# Tuning an antibody against a bacterial acetolactate synthase

The target is acetolactate synthase from a Planctomycetota bacterium, possibly just one domain of it. The binder is an antibody Fv, with residues numbered sequentially along each chain. All structures and binding effects here come from computational prediction, not from experiments.

Target sequence: MTMMHTITVVLDAQAATIQRLLGVVRRRGFELMRLDVSRTCSDGLFQARLRVRGSRRAETLIRQIANIVEVQQVALIQAASIRAA

Starting antibody, the initial lead: VH: QVQLVQSGGEVKKPGASVKVSCKASGYTSTHSYNSWVRQAPGQGLEWMGWIRPKNGRTNYEQKFQGRVTMTTDTSTGTAYMELRSLTSDDTAVYYCARDDNKNPLIYFLNALGVWGQGTTVTVSS VL: DIQLTQSPDSLAVSLGERATINCKSSQSLFDDFIQKNNLAWYQQKPGQPPKLLIYWASTRHSGVPDRFSGSGSGTDFTLTISSLQAEDVAVYYCQQENLQSSTFGGGTKVDIK

Structure prediction before any mutation:
């Protein structure tokens, strides 16, 4: 079953952290549909919201994102099924 | 089923330091945050800071900046809080606490579902 | 910094009656990141560590009796004990937290009568 997931991530605002996040998404077989990133003013963190599409288990993706050293928080906040056309 | 067991109470003189340990037994996650909270006699709860065992990142309440050091030993599942330059105002029960979140879709700073028994530190001249 | 103000400082409620405790924040506690109000409620009995009752403003922690409920959003939050029991005599604290800081309210002492 192909699913659309909305994932929020808080991670260190360093040059490679977004690349590392997107690498995990690609390596786990999810297609990136939307990425919004903002930098918080006072704490040196990025807040990222990802919309990804895939048929693999979200729990595995979330755990792999959480394993990134620079990731401070990650959560799946919405999941919706997508019927194949 | 996580339990937090803290080191025993201590009596200190002004100007000394204290280092309180907090050992987790049962399942422990390096993604959780270890928080330290103190309570002076007859007073409310005062947040001191947290440390994340995964990466050693710390965040201290402003009033403790420069006086507190929080560390972890992930091989033993033990967190430490050291408070330096003690005064009588530091007499309190010191608690460690962490979340007990089991949701595999969420890894973030959570409310404190597990608390240690507390360590009484008395600072007297 | 976020300030939390609890009211009342103390209250006495007859057994079986409703107890209501308020917590007001100086800033909204709605966290756009997780789409939840990041506020928790704790119970503390004498000589014991605090015990988590409610998190995310309204989610009851595991093992907490149904008589405890939380409500509110943004800046105004309420803990309700629908039918006070003798074992509910305690001090209750609200707490906000985020990656930058955490703050506890001043506490509300609940007694019988």
């Amino acid at each position: 079953m192909t699913m659309m997931h909305t994932i929020t991530v808080v991670l260190d605002a360093q040059a490679a952290t977004i690349q590392r996040l997107l690498g995990v998404v690609r390596r786990r077989g999810f297609e990136l549909m939307r990425l919004d990133v903002s930098r918080t003013c006072s704490d040196g963190l990025f807040q990222a919201r990802l919309r990804v599409r895939g048929s693999r288990r979200a729990e595995t993706l979330i755990r792999q994102i959480a394993n990134i050293v620079e990731v401070q928080q990650v959560a799946l906040i919405q999941a919706a099924s997508i019927r194949a056309a | 089923q996580v339990q937090l067991v803290q080191s025993g109470g201590e009596v200190k003189k002004p100007g000394a330091s204290v280092k309180v340990s907090c050992k987790a037994s049962g399942y422990t996650s390096t993604h959780s945050y270890n928080s330290w909270v103190r309570q002076a006699p007859g007073q409310g709860l005062e947040w001191m800071g947290w440390i994340r065992p995964k990466n050693g990142r710390t965040n201290y309440e402003q009033k403790f900046q420069g006086r507190v050091t929080m560390t972890t030993d992930t091989s033993t599942g033990t967190a430490y809080m050291e408070l330096r330059s003690l005064t009588s105002d530091d007499t309190a029960v010191y608690y460690c606490a962490r979340d007990d979140n089991k949701n595999p879709l969420i890894y973030f700073l959570n409310a404190l579902g597990v608390w240690g028994q507390g360590t009484t530190v008395t600072v007297s001249s | 910094d976020i300030q939390l103000t609890q009211s009342p400082d103390s209250l006495a409620v007859s057994l079986g009656e409703r107890a209501t405790i308020n917590c007001k924040s100086s800033q909204s506690l709605f966290d756009d990141f997780i789409q939840k109000n990041n506020l928790a409620w704790y119970q503390q009995k004498p000589g014991q560590p605090p015990k988590l009752l409610i998190y995310w403003a309204s989610t009851r922690h595991s093992g907490v009796p149904d008589r405890f409920s939380g409500s509110g959003s943004g800046t105004d939050f309420t803990l309700t004990i629908s039918s006070l029991q003798a074992e509910d005599v305690a001090v209750y604290y609200c707490q906000q937290e985020n990656l930058q800081s955490s703050t506890f309210g001043g506490g509300t002492k609940v007694d019988i009568k």

The site spans a helix face (Ala58 to Asn67), the loop after it, a strand (Gln72 to Ile77), and neighbouring strands bearing Thr8, Val10, Asp12, Gln47 and Arg49.

## 1. Heavy-chain R57M + Y107R

Heavy-chain Arg57, in CDR-H2, forms a salt bridge with target Asp12 and touches Gln72. Heavy-chain Tyr107, in CDR-H3, rests against target Ile62, Arg63, Ala66 and Val74, and hydrogen-bonds to Val74 backbone to backbone.

With R57M + Y107R, this binder is predicted to grip the target far worse. No reliable pose emerges. Losing the salt bridge could matter, as could bringing a positive charge near target Arg63.

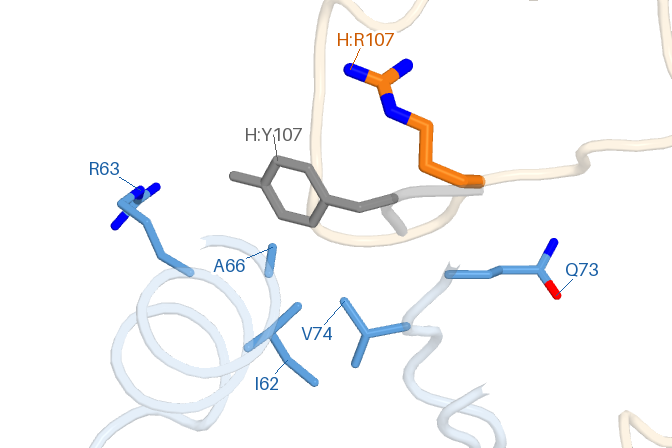
Heavy-chain Y107R beside target Ile62, Arg63, Ala66 and Val74, with the old side chain gray, the new one orange and target residues blue. In every panel, a dashed line is a polar contact in that particular model; some don't hold up in repeat predictions, and the text doesn't count them.

## 2. Heavy-chain Y107N + light-chain I34H

Heavy-chain Tyr107 bridges the target's helix and strand, while light-chain Ile34, in CDR-L1, only grazes target Ala75 and Ile77.

According to the prediction, this variant binds far worse than the current lead. Its placement is uncertain. Both substitutions put more polar groups beside largely nonpolar surfaces, and either could be responsible.

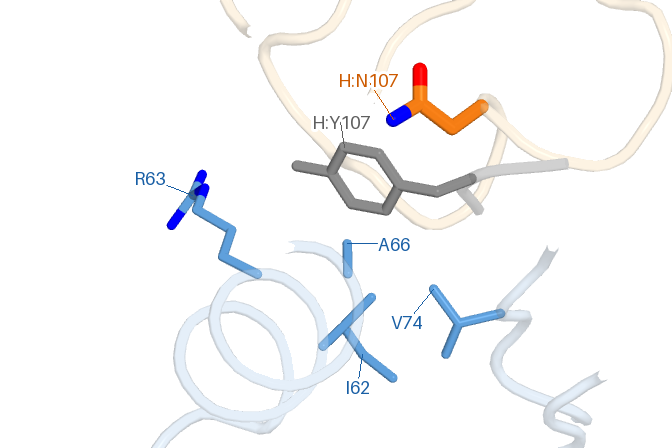
Heavy-chain Y107N with target Ile62, Arg63, Ala66 and Val74.

## 3. Heavy-chain Y107V

Here only the ring lying against target Ile62, Arg63, Ala66 and Val74 is replaced.

Y107V appears detrimental to predicted binding, and the complex has no dependable pose. Valine is hydrophobic but short, so this position probably needs reach and a broad face as well.

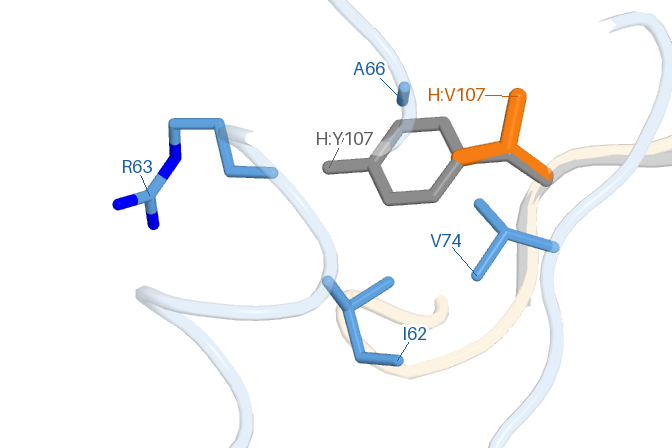
Heavy-chain Y107V with target Ile62, Arg63, Ala66 and Val74.

## 4. Heavy-chain R57P + L105P

Heavy-chain Arg57 pairs with target Asp12. Heavy-chain Leu105, in CDR-H3, contacts target Ala58, Glu59 and Leu76, and shares a backbone hydrogen bond with Leu76.

Carrying R57P + L105P, the modelled complex appears far less stable than the current lead. Its geometry is unresolved. Proline lacks both a charge and a backbone NH, and restricts loop shape, so either site may suffer.

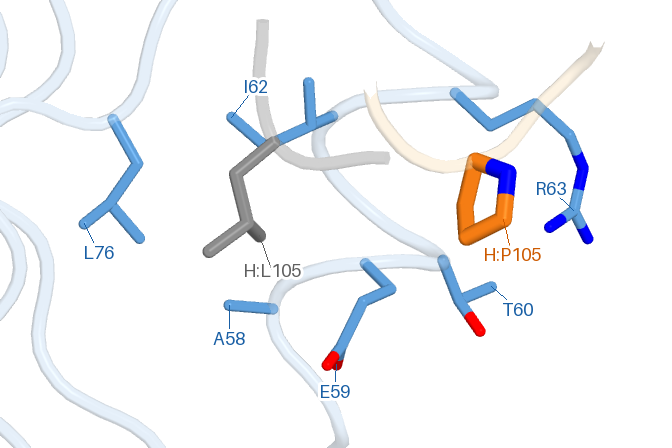
Heavy-chain L105P, laid onto the earlier design's pose, with target Ala58, Glu59 and Leu76.

## 5. Heavy-chain Y107L + F108Y

Next to heavy-chain Tyr107 and its helix contacts, heavy-chain Phe108 leans on target Gln73.

The predicted interaction loses much strength against the current lead, with no trustworthy pose. Leucine may be a poor stand-in for a flat ring, but the hydroxyl added at 108 could also contribute.

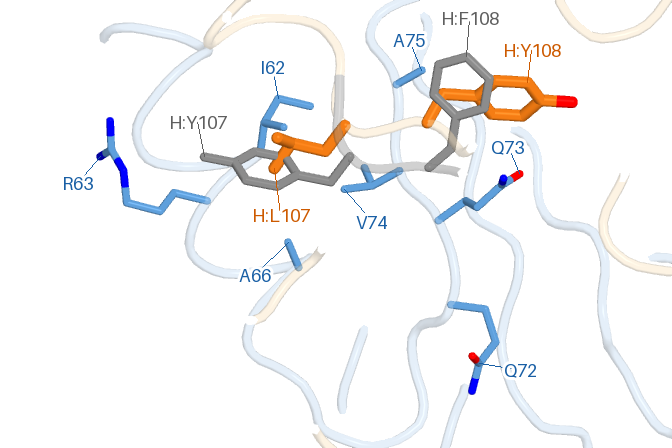
Heavy-chain Y107L + F108Y with target Ile62, Arg63, Ala66, Gln73 and Val74.

## 6. Light-chain F33N

Light-chain Phe33, in CDR-L1, covers target Thr8, Val9, Val10, Gln73 and Val74, and its backbone hydrogen-bonds to Thr8.

F33N yields a binder expected to grip more firmly, and it becomes the current lead. Asn33 keeps the Thr8 bond and adds one to target Gln47. Nearby, light-chain Asp32 gains a salt bridge with target Arg49, Ile34 meets target Gln73, and Gln35 meets target Ile77. The smaller, polar residue probably lets the whole loop settle more closely.

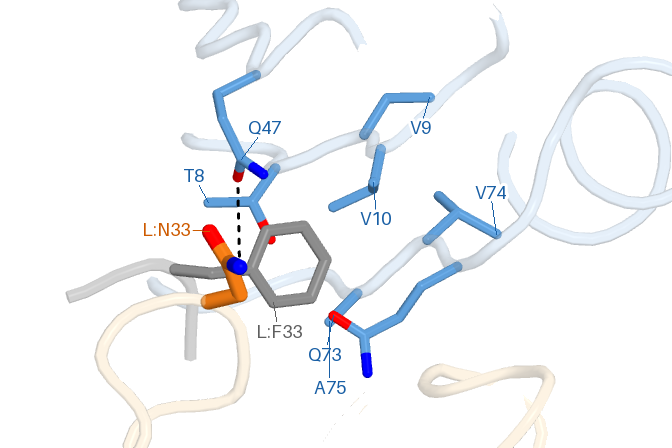
Light-chain F33N with target Thr8, Val10, Gln47 and Gln73.

## 7. Heavy-chain Y33G + Y107F

Heavy-chain Tyr33, in CDR-H1, hydrogen-bonds to target Gln72, including its backbone. Heavy-chain Tyr107 spans helix and strand.

With Y33G + Y107F, the computed grip is far worse. Phe107 keeps the tyrosine's contacts, but Gly33 makes no lasting ones, and hydrogen bonds to target Asn67 and Val69 disappear as neighbours shift. Releasing Gln72 is a plausible cause, though the missing hydroxyl at 107 may matter too.

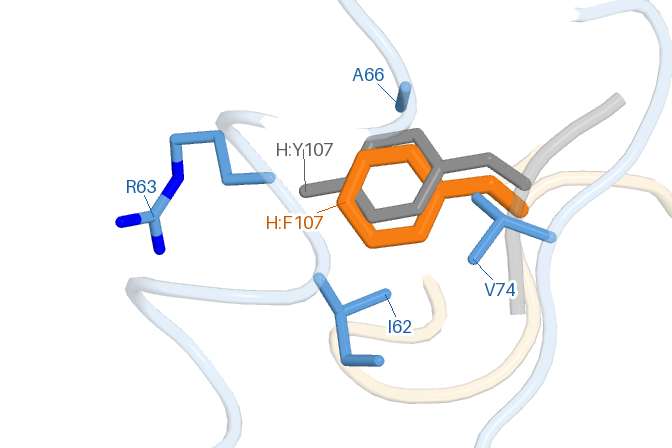
Heavy-chain Y107F with target Ile62, Arg63, Ala66 and Val74.

## 8. Heavy-chain L105F + light-chain D32S

Heavy-chain Leu105 now touches target Glu59 and Leu76, and light-chain Asp32 pairs with target Arg49.

According to the prediction, this variant binds better than the current lead, and so replaces it. Phe105 retains the Leu76 backbone bond and also reaches target Ala58, while Ser32 gives up the salt bridge. Fuller packing by the ring may outweigh that loss, but neither substitution is tested alone.

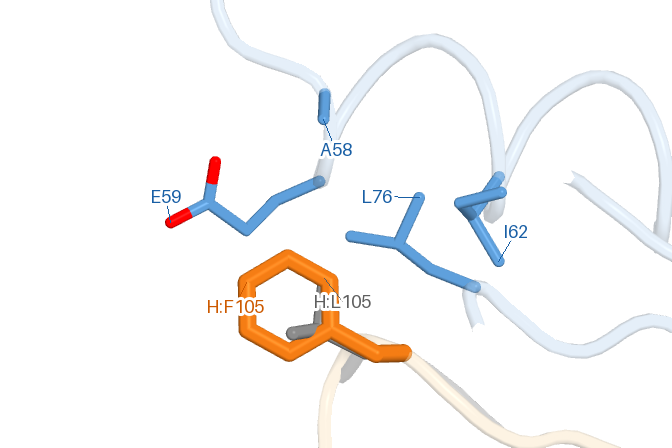
Heavy-chain L105F with target Ala58, Glu59, Ile62 and Leu76.

## 9. Heavy-chain Y107R + F108I

Heavy-chain Tyr107 holds its usual patch, and heavy-chain Phe108 now contacts target Ala66, Gln72 and Gln73.

Y107R + F108I appears highly detrimental to modelled binding. Arg107 loses target Ile62, Arg63 and the Val74 backbone bond, while Ile108 keeps only Gln73. Heavy-chain Pro104 and Phe105 also lose helix contacts, suggesting that CDR-H3 sits less snugly.

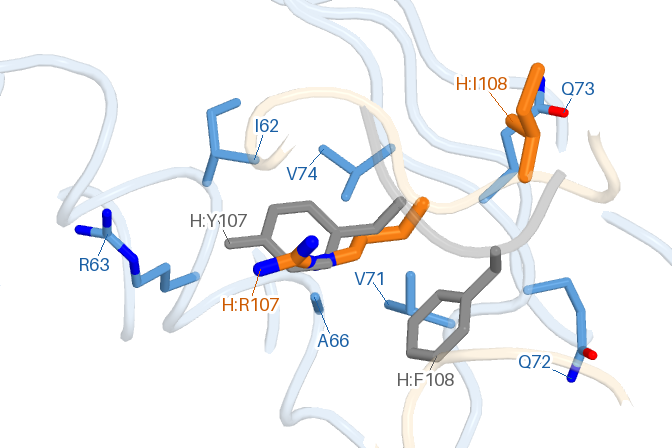
Heavy-chain Y107R + F108I with target Ile62, Arg63, Ala66, Gln73 and Val74.

## 10. Heavy-chain R52S + F105R

Heavy-chain Arg52, in CDR-H2, hydrogen-bonds to target Gln72 and the Val71 backbone. Heavy-chain Phe105 covers target Ala58, Glu59 and Leu76.

Carrying R52S + F105R, the predicted complex appears less stable than the current lead. Arg105 gains a salt bridge with Glu59 but leaves Ala58, and Ser52 has no sustained contact. The new charge pair apparently cannot repay the lost bonds and packing.

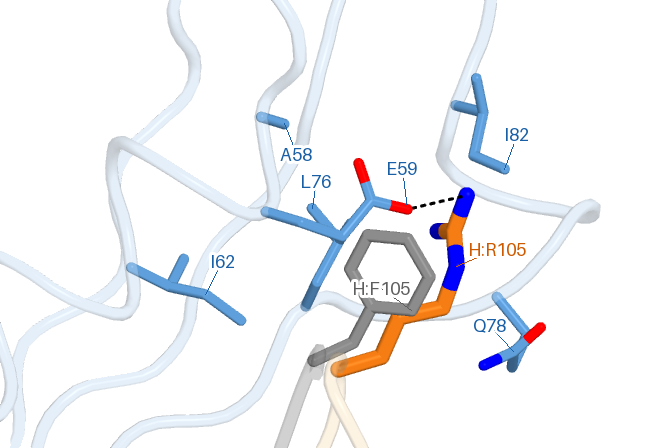
Heavy-chain F105R with target Ala58, Glu59 and Leu76.

## 11. Heavy-chain Y107F + light-chain L99N

Heavy-chain Tyr107 lies between helix and strand. Light-chain Leu99, in CDR-L3, touches target Val10, Gln72 and Gln73.

The computed interaction loses much strength against the current lead. Phe107 again preserves the tyrosine's contacts. Asn99 bonds to the Gln72 backbone but leaves Val10 and Gln73. Lost nonpolar packing may be the cost, although the tyrosine hydroxyl is also absent, as in design 7.

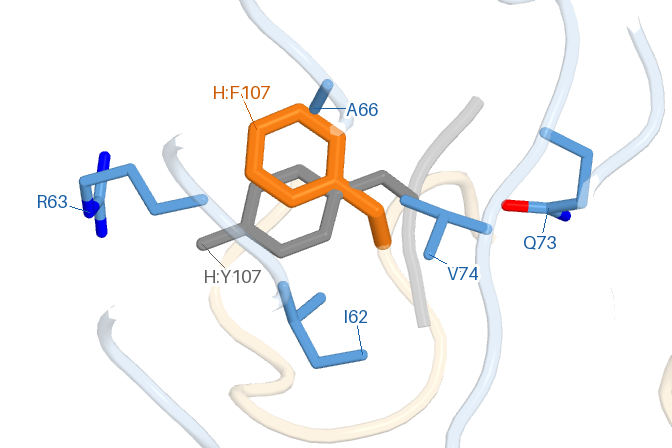
Heavy-chain Y107F with target Ile62, Arg63, Ala66 and Val74.

## 12. Heavy-chain R52H + F105V

Heavy-chain Arg52 bonds to target Val71 and Gln72, and heavy-chain Phe105 extends from target Leu76 to Ala58.

R52H + F105V yields a binder predicted to grip far less firmly. His52 touches Gln72 without the arginine's hydrogen bonds, and Val105 loses Ala58. Both side chains may simply be too short.

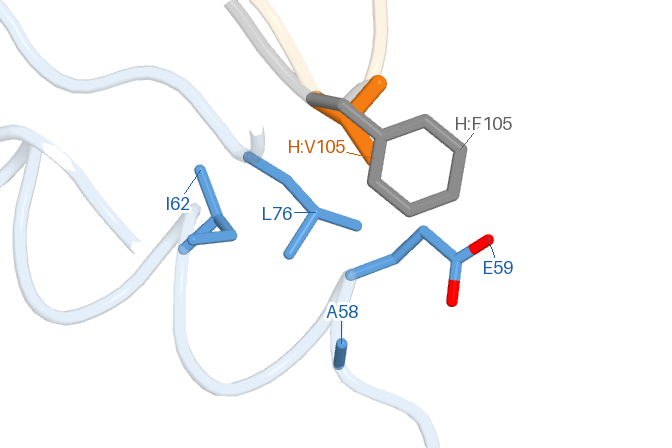
Heavy-chain F105V with target Ala58, Glu59 and Leu76.

## 13. Heavy-chain F108G + light-chain F30Y

Heavy-chain Phe108 rests on target Ala66, Gln72 and Gln73. Light-chain Phe30, in CDR-L1, has no persistent target contact.

With F108G + F30Y, this binder is expected to grip better, and it becomes the current lead. Gly108 only brushes the target and Tyr30 stays clear, so their own contacts do not explain the gain. Heavy-chain Tyr33 regains a bond to the Gln72 backbone and heavy-chain His31 settles against target Asn67, perhaps because the loops have more room.

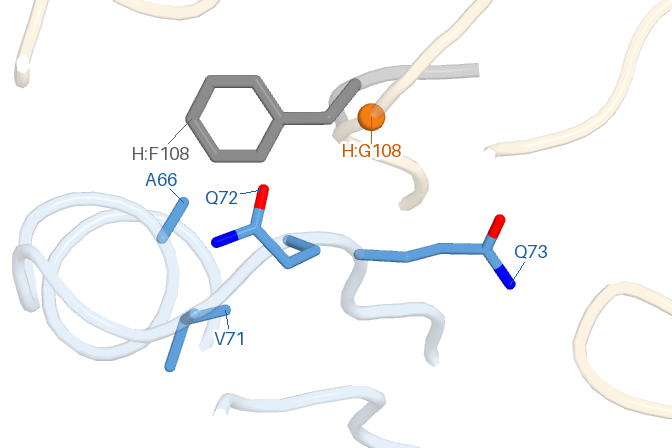
Heavy-chain F108G with target Ala66, Val71, Gln72 and Gln73.

## 14. Heavy-chain S32H + light-chain S102G

Neither heavy-chain Ser32, in CDR-H1, nor light-chain Ser102, in CDR-L3, consistently touches the target.

According to the prediction, this variant binds about as well as the current lead, which is kept. Neither replacement engages the target, probably explaining the indifference.

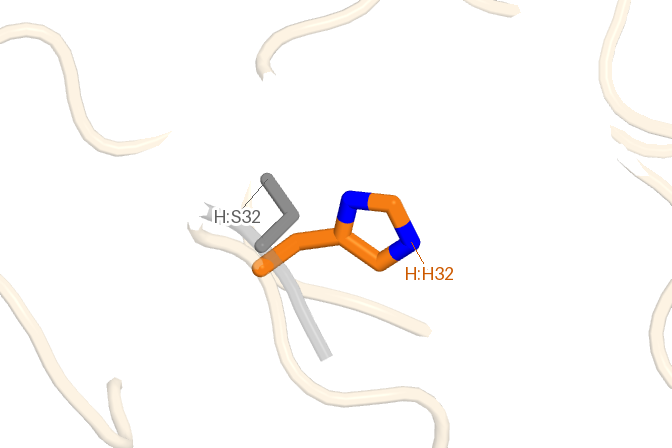
Heavy-chain S32H, with no target residue close enough to draw.

## 15. Light-chain S102G

This design changes only light-chain Ser102, which lies off the interface.

S102G appears inconsequential for predicted binding and is not carried forward. Gly102 likewise makes no regular contact, suggesting the serine contributes little.

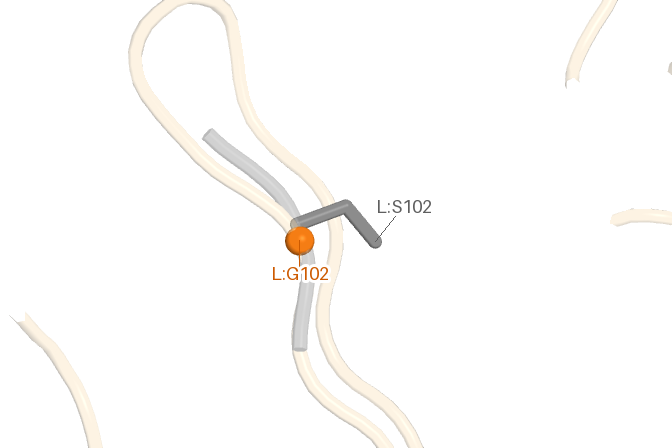
Light-chain S102G, with no target residue close enough to draw.

## What this target wants

Design 13 is the best overall, with a confidently modelled interface and far better predicted binding than the start. It carries heavy-chain L105F + F108G and light-chain F30Y + D32S + F33N.

Final sequence: VH: QVQLVQSGGEVKKPGASVKVSCKASGYTSTHSYNSWVRQAPGQGLEWMGWIRPKNGRTNYEQKFQGRVTMTTDTSTGTAYMELRSLTSDDTAVYYCARDDNKNPFIYGLNALGVWGQGTTVTVSS VL: DIQLTQSPDSLAVSLGERATINCKSSQSLYDSNIQKNNLAWYQQKPGQPPKLLIYWASTRHSGVPDRFSGSGSGTDFTLTISSLQAEDVAVYYCQQENLQSSTFGGGTKVDIK

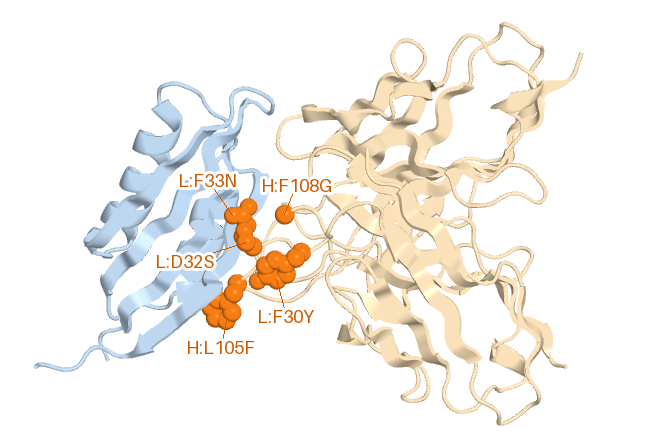
The final complex, with the target pale blue, the binder pale orange and side chains that differ from the start as orange spheres.

The predictions favor a CDR-H3 that bonds to the backbone of target Val74 and Leu76 while laying aromatic rings against the helix. That means tyrosine at heavy-chain 107 and, less certainly, phenylalanine at 105. Glycine is accommodated at 108.

Around target Val71 and Gln72, they favor long hydrogen-bonding side chains, heavy-chain Tyr33 and Arg52, with Arg57 facing target Asp12. On the light chain, they favor a small polar Asn33 beside target Thr8 and Gln47, and a nonpolar Leu99.

They disfavor replacing heavy-chain Tyr107, shortening heavy-chain 33 or 52, and placing prolines at heavy-chain 57 and 105, though only Y107V among these is tested alone. A salt bridge is no guarantee of predicted gain: one design improves while losing one, and another declines while gaining one.